Student: The target is a CorA family divalent cation transporter from Bacillaceae, possibly just one domain of it: MIHTIAVTKDQQVLHDISIQELVDSKISWYWVDFHSPTEEETQLLYTFFNFHPLSIEDCLHFFQRPKVDFYEDYNFYVLHTINPQTLLAEEVDIFFGKNFIVSSPEE

The starting design is a 76-residue minibinder: MSLYKRYLQILGALAEFLKENAEKLTVTVEKDGDNYKLTLDIERSDGSPIPQKMVIILSGDVDEEELKEAVKKFNQ

Computed backbone of the complex, before any changes:
């Protein structure tokens, strides 16, 4: 499942719009969260977002050490957090760009 | 978990990572109607800002006191 939030240049907040709508020039920034994504949904990292293949490989494979990788259009963060409900450690991967966040938490 | 709390969890993890790597995160918050605008500024350890600033809008069921406390922790 993919959750989207976007903000327009006139500061309206849009929830759960399609990925294709994120390219509209009215959008000033967005956050896309890949929550338990399907295989088809994960292809968007390659095809729509066009992130670097090494970042995507790290994002789809868990048990990375915390790190930052610098790319031309974004930073890629591997972060660790504690799930407040399970109290277990989780990995959260973030593509952090000038006008976007794309996150993929471990399930 | 609501999207607001998920944002706080992710931002908390980012703040913790930056502290451990001698980078500085500064978060300011402004209220704009029913929304909260967070400005994130990440500064590298050499004192030069990373040219990566982000404005995040939080909306919905935002607990203002929880948000203020979280922002204090991010800036510590």
């Amino acid at each position: 499942m993919i959750h989207t939030i976007a903000v327009t240049k006139d500061q309206q907040v849009l929830h759960d719009i399609s990925i294709q709508e994120l390219v509209d020039s009215k959008i000033s920034w967005y956050w896309v969260d890949f929550h338990s994504p399907t295989e088809e949904e994960t292809q968007l990292l390659y095809t729509f977002f066009n992130f670097h293949p090494l970042s995507i490989e790290d994002c789809l494979h868990f048990f990375q050490r915390p790190k930052v990788d610098f790319y031309e259009d974004y930073n890629f963060y591997v972060l660790h957090t504690i799930n407040p409900q399970t109290l277990l450690a989780e990995e959260v991967d973030i593509f952090f760009g000038k006008n976007f966040i794309v996150s993929s938490p471990e399930e | 978990m609501s999207l607001y709390k998920r944002y706080l969890q992710i931002l908390g993890a980012l703040a913790e990572f930056l502290k451990e790597n001698a980078e500085k995160l500064t978060v300011t918050v402004e209220k704009d109607g029913d929304n909260y605008k967070l400005t994130l500024d990440i500064e590298r350890s050499d004192g030069s800002p990373i040219p990566q600033k982000m404005v995040i809008i939080l909306s919905g069921d935002v607990d203002e006191e929880e948000l203020k406390e979280a922002v204090k922790k991010f800036n510590q």

Where do they meet?

Tutor: Mostly on the target's strands. The binder's first helix lies across target W31, D33, Y77, L79 and I94, while its third strand makes a backbone hydrogen bond to target W29. All structures here, and all verdicts on binding, are computed rather than measured.

Student: The first round tries R6Y, in the binder's first helix. What happens?

Tutor: Predicted binding is about unchanged, so the start remains the running best. R6 forms a salt bridge with target D33 and touches P105. Tyrosine hydrogen-bonds to D33 instead and meets W31, as the binder repositions, gaining and losing contacts elsewhere. A neutral donor can apparently serve here.

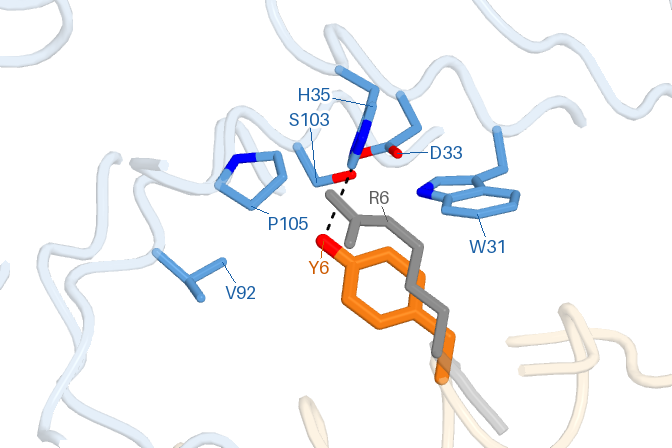
R6Y near target W31, D33 and P105, with the old side chain gray, the new one orange and target residues blue. Each close-up shows one of several predicted models, with close polar atoms joined by dashes; a bond that most other predictions lack is treated as absent in the text.

Student: And L14E, further along that helix?

Tutor: It is predicted to bind far more weakly. L14 rests against target Y77, L79 and F96, and with glutamate no reliable binding arrangement emerges. Burying a charge in that greasy patch is probably too costly.

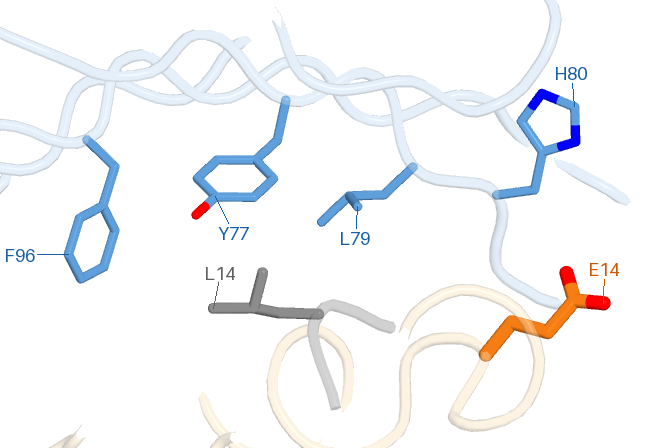
L14E laid onto the earlier design's pose, beside target Y77, L79 and F96.

Student: What about R6E?

Tutor: Weaker binding is predicted, and the binder's placement becomes uncertain. Glutamate would replace arginine's attraction to target D33 with repulsion between two acids, a likely cause.

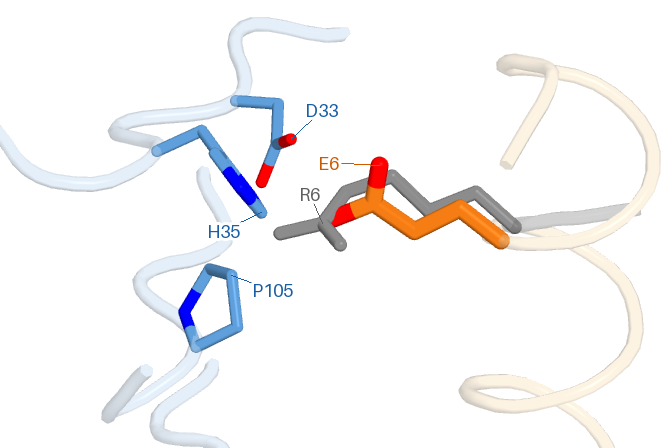
R6E with target D33, H35 and P105.

Student: Next is M1L+A13I, at the binder's tip and in its first helix.

Tutor: The pair is predicted to bind more weakly. Originally M1 touches target P84 and A13 touches L79; the variant has no dependable placement. Branched isoleucine might crowd L79, but the two edits cannot be separated.

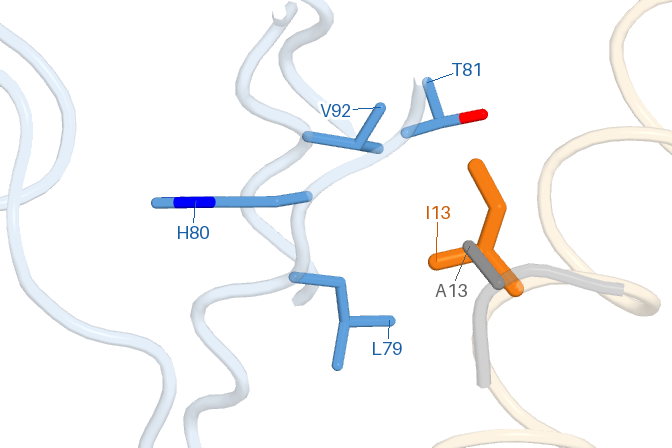
A13I with target L79, T81 and V92.

Student: How does F17A, in the same helix, fare?

Tutor: It is predicted to bind far more tightly and becomes the running best. F17 spans target P66, K67, V68, Y77 and L79, whereas alanine keeps only Y77 and L79. Elsewhere, binder Q9 gains a hydrogen bond to target E90, I10 reaches target S103 and P49 reaches target D73, though some contacts go, including binder R44 with target F70. Removing the ring may let the helix seat better.

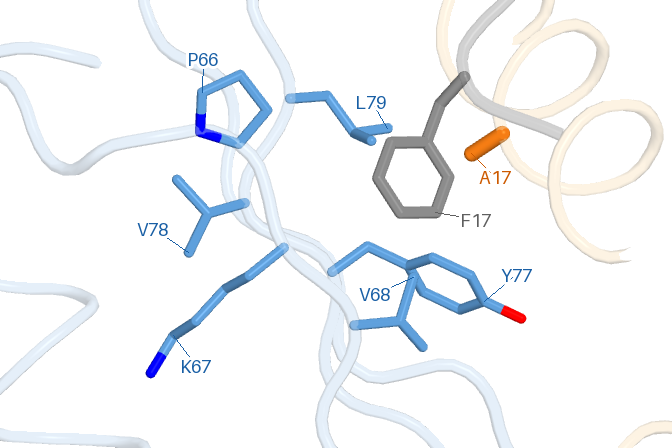
F17A with target P66, K67, V68, Y77 and L79.

Student: With A17 carried forward, what does K5E do early in the helix?

Tutor: Predicted binding becomes much weaker, with no trustworthy docking. K5 has no steady contact with the target, so contacts don't explain this. Added negative charge near an acidic target is one possibility.

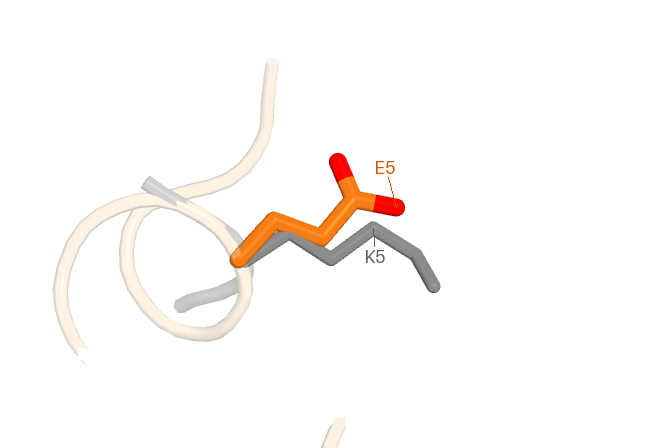
K5E laid onto the earlier design's pose, with no target residue close enough to draw.

Student: And R6T?

Tutor: This is predicted to bind far more weakly, and its position is unresolved. In the running best, R6 pairs with target D33 and lies against H35. Threonine is probably too short to do the same. Taken with tyrosine and glutamate, it suggests this position needs both reach and a hydrogen-bond donor.

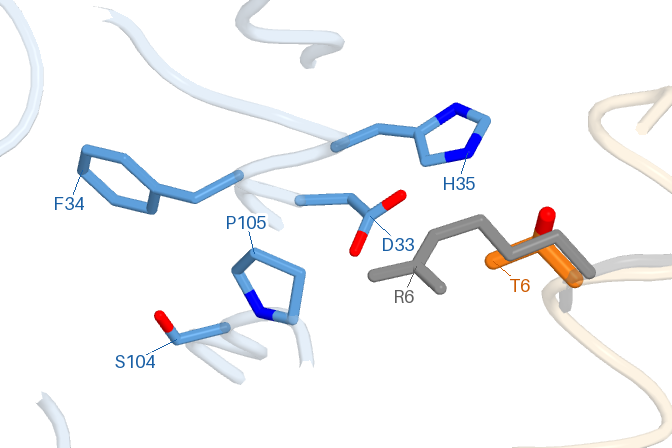
R6T laid onto the earlier design's pose, near target D33, H35 and P105.

Student: What comes of M1W+L18A, at the tip and late in the first helix?

Tutor: Much weaker binding is predicted. M1 sits against target P84 and Q85, with a backbone hydrogen bond to Q85, while L18 only grazes target Y77. The variant finds no convincing fit. Tryptophan could be too bulky, or alanine could loosen the binder's own core.

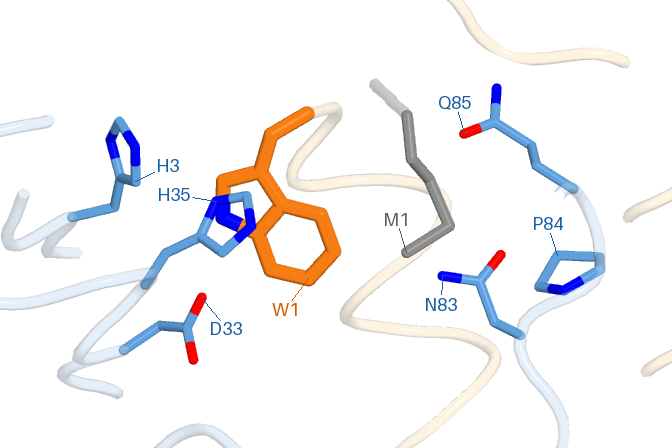
M1W laid onto the earlier design's pose, near target P84 and Q85.

Student: The next round tries A17Y.

Tutor: That is predicted to bind more weakly. Tyrosine extends beyond target Y77 and L79 to P66, K67 and V68, even hydrogen-bonding to the V68 backbone. But the binder moves, and Q9, I10 and P49 lose the contacts that came with alanine. Both rings tried here seem to favor a poorer seating, despite touching more of the target locally.

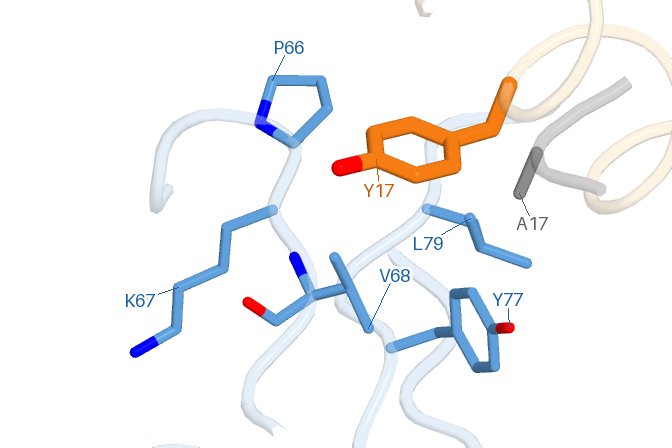
A17Y with target P66, K67, V68, Y77 and L79.

Student: What about L3I+I57P, in the first helix and third strand?

Tutor: Together they are predicted to bind more tightly, making a new running best. Residue 3 touches target H3 either way. I57 meets only target V13, while proline nestles among I5, V7, V13 and W29; binder Q9 also gains target P84. Proline's compact ring plausibly suits that nonpolar patch, but neither edit is tested alone.

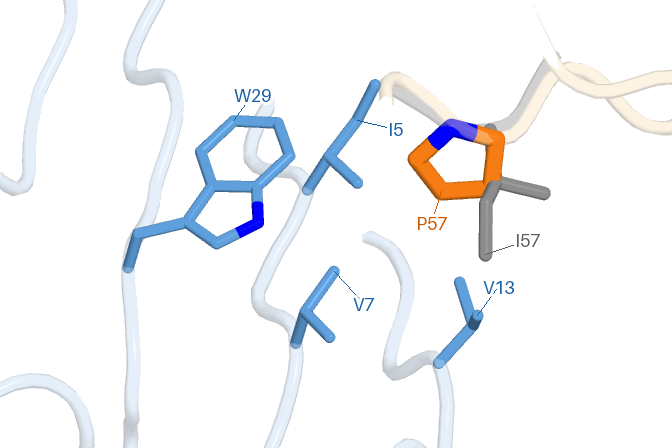
I57P with target I5, V7, V13 and W29.

Student: Keeping both, what does I50A do in the loop before the third strand?

Tutor: It weakens predicted binding greatly. I50 lies against target N75 and F96, and alanine holds no steady contact. Binder P57 picks up target H15, but P49 loses target D73, Y74 and N75. Isoleucine's bulk seems to anchor the loop.

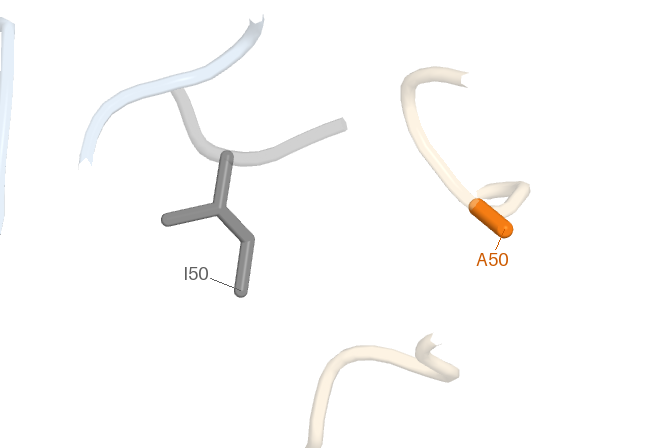
I50A with the old binder laid onto the new pose, and no target residue close enough to draw.

Student: And K37R, in the second strand?

Tutor: Binding is predicted to stay about the same, so the running best stands. Neither side chain steadily contacts the target, and the swap preserves the charge.

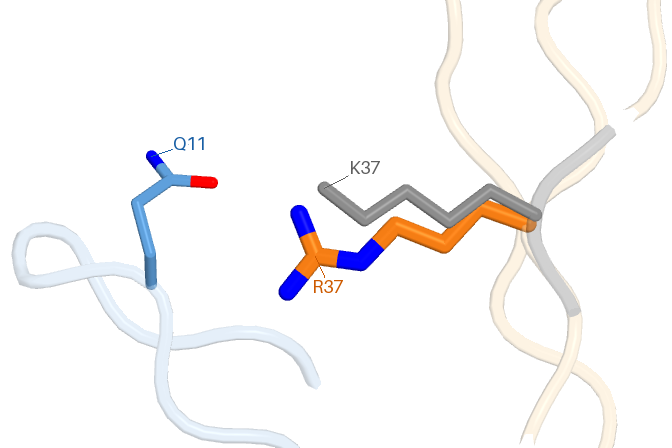
K37R with target Q11.

Student: How about A17T+L18F, neighbors in the first helix?

Tutor: The prediction is for far weaker binding, with no credible placement. A17 fits against target Y77 and L79, and L18 just brushes Y77. Both replacements add bulk, and threonine is less comfortable in a helix, so either could be responsible.

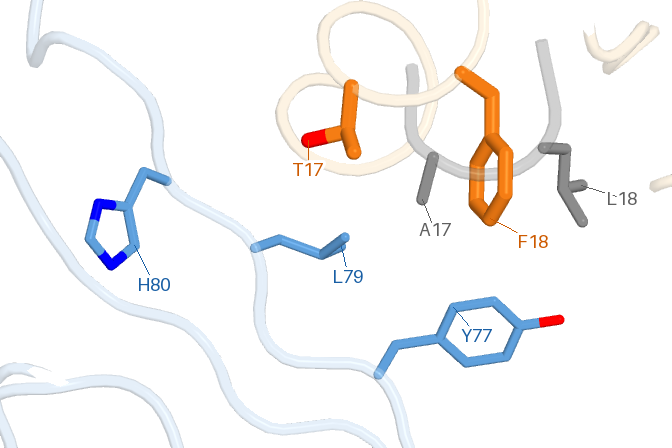
A17T+L18F with target Y77, L79 and H80.

Student: Then comes P51N+I56H, in the loop and third strand.

Tutor: This variant is predicted to bind far more weakly, and where it sits is unclear. P51 normally meets target F96 and K98, and I56 leans on target W29 and W31. Both edits put polar groups against aromatic surfaces, though their shares of the loss are unknown.

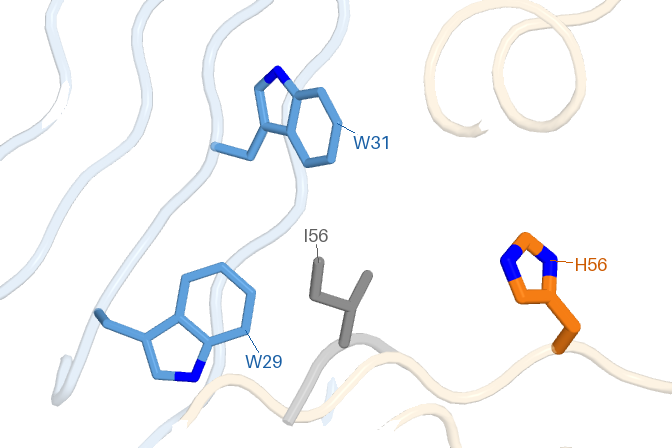
I56H laid onto the earlier design's pose, beside target W29 and W31.

Student: What does P51D do alone?

Tutor: Much weaker binding is predicted. Aspartate gives up target F96 and only skims K98, despite their opposite charges. As with I50A, binder P57 gains target H15 while P49 lets go of target D73, Y74 and N75. Proline probably supplies both nonpolar contact and the stiffness that shapes this loop.

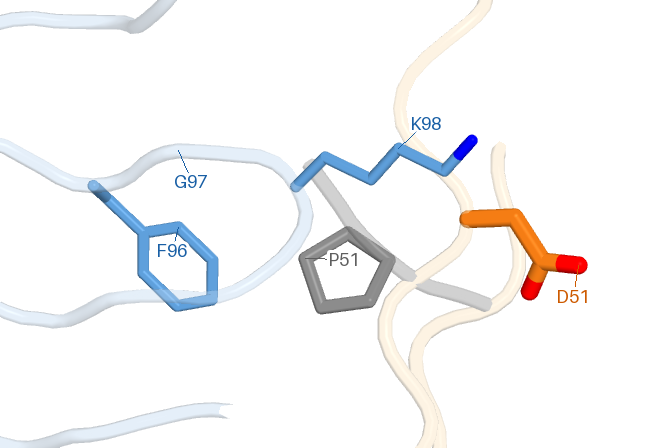
P51D with target F96, G97 and K98.

Student: And L11M+A13G, back in the first helix?

Tutor: They are predicted to bind far more weakly, without a dependable arrangement. L11 rests on target W31 and A13 on target L79. Glycine removes a methyl group and tends to destabilize helices, while methionine is more flexible than leucine; either might matter.

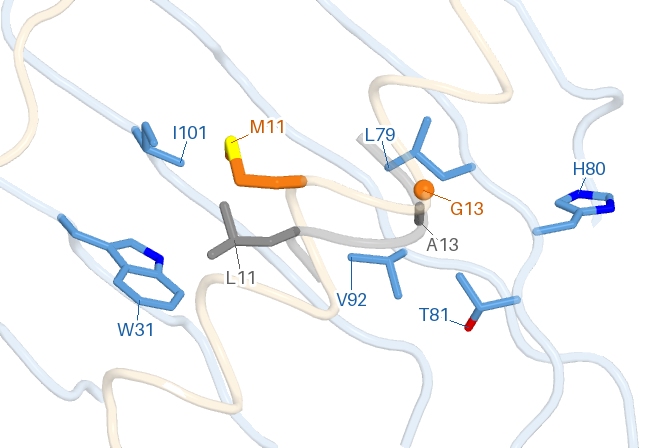
L11M+A13G with target W31, L79 and V92.

Student: What happens with Y7R, also in that helix?

Tutor: Tighter binding is predicted, and it takes over as the running best. Arginine touches target I5 and W31 just as tyrosine does, so the contacts don't explain the gain. Its long stem may preserve the packing while its charge suits the acidic target.

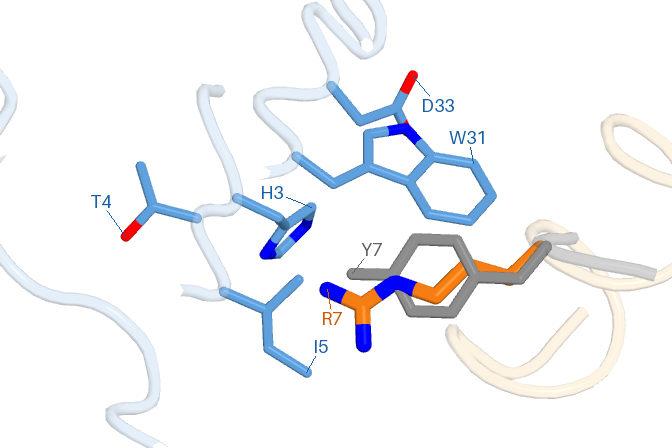
Y7R with target I5, W31 and D33.

Student: With R7 in place, what about S48M in the loop?

Tutor: Predicted binding hardly changes, and the edit is not kept. Serine makes glancing contact with target N75, whereas methionine lies against target F70. However, binder R44 comes near the similarly charged target K98, and binder Q9 loses target P84. These effects may cancel.

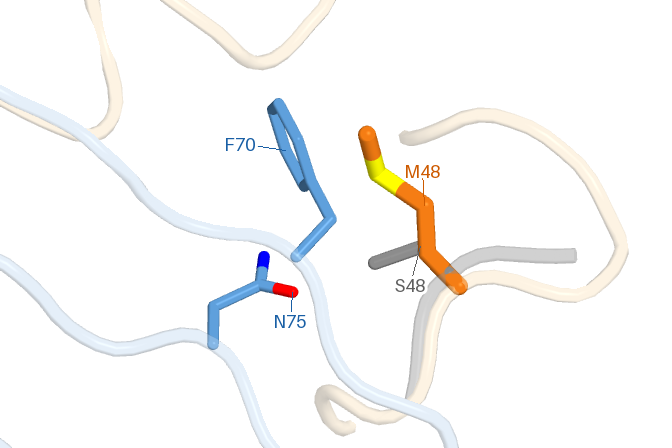
S48M with target F70 and N75.

Student: Which design is best overall?

Tutor: The one carrying L3I+Y7R+F17A+I57P, which has a confidently modelled interface and is predicted to bind far more tightly than the start: MSIYKRRLQILGALAEALKENAEKLTVTVEKDGDNYKLTLDIERSDGSPIPQKMVIPLSGDVDEEELKEAVKKFNQ

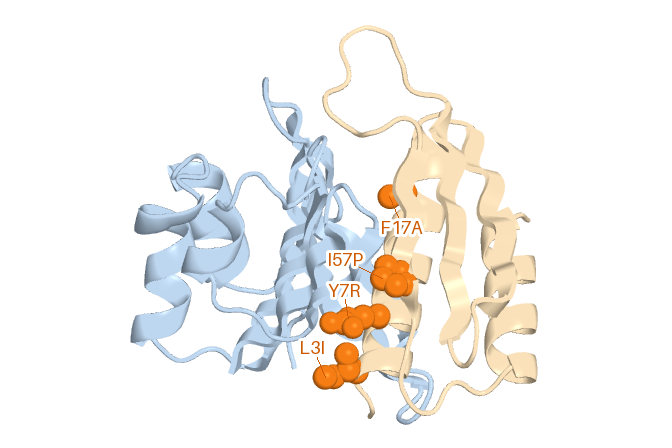
The whole final complex, with the target pale blue, the binder pale orange and side chains that differ from the start as orange spheres.

Student: So what does this target want from a binder?

Tutor: The predictions favor a helix with nonpolar I10, L11 and L14 covering target W31, Y77, I94 and F96, and a small alanine at 17 against target Y77 and L79. Alanine also fits at 13, although it is only changed in pairs. Position 6 favors a long hydrogen-bond donor for target D33, and position 7 favors arginine over tyrosine.

Beyond the helix, they favor bulky I50 and rigid P51 against target F96. The best design also bonds the V55 backbone to target W29 and sets nonpolar I56 and P57 around that tryptophan, with proline's benefit seen only alongside L3I.

They disfavor acids at binder positions 5, 6, 14 and 51, a short side chain at 6 or 50, and aromatic rings at 17, where extra local contact seems to compromise the fit of the whole binder.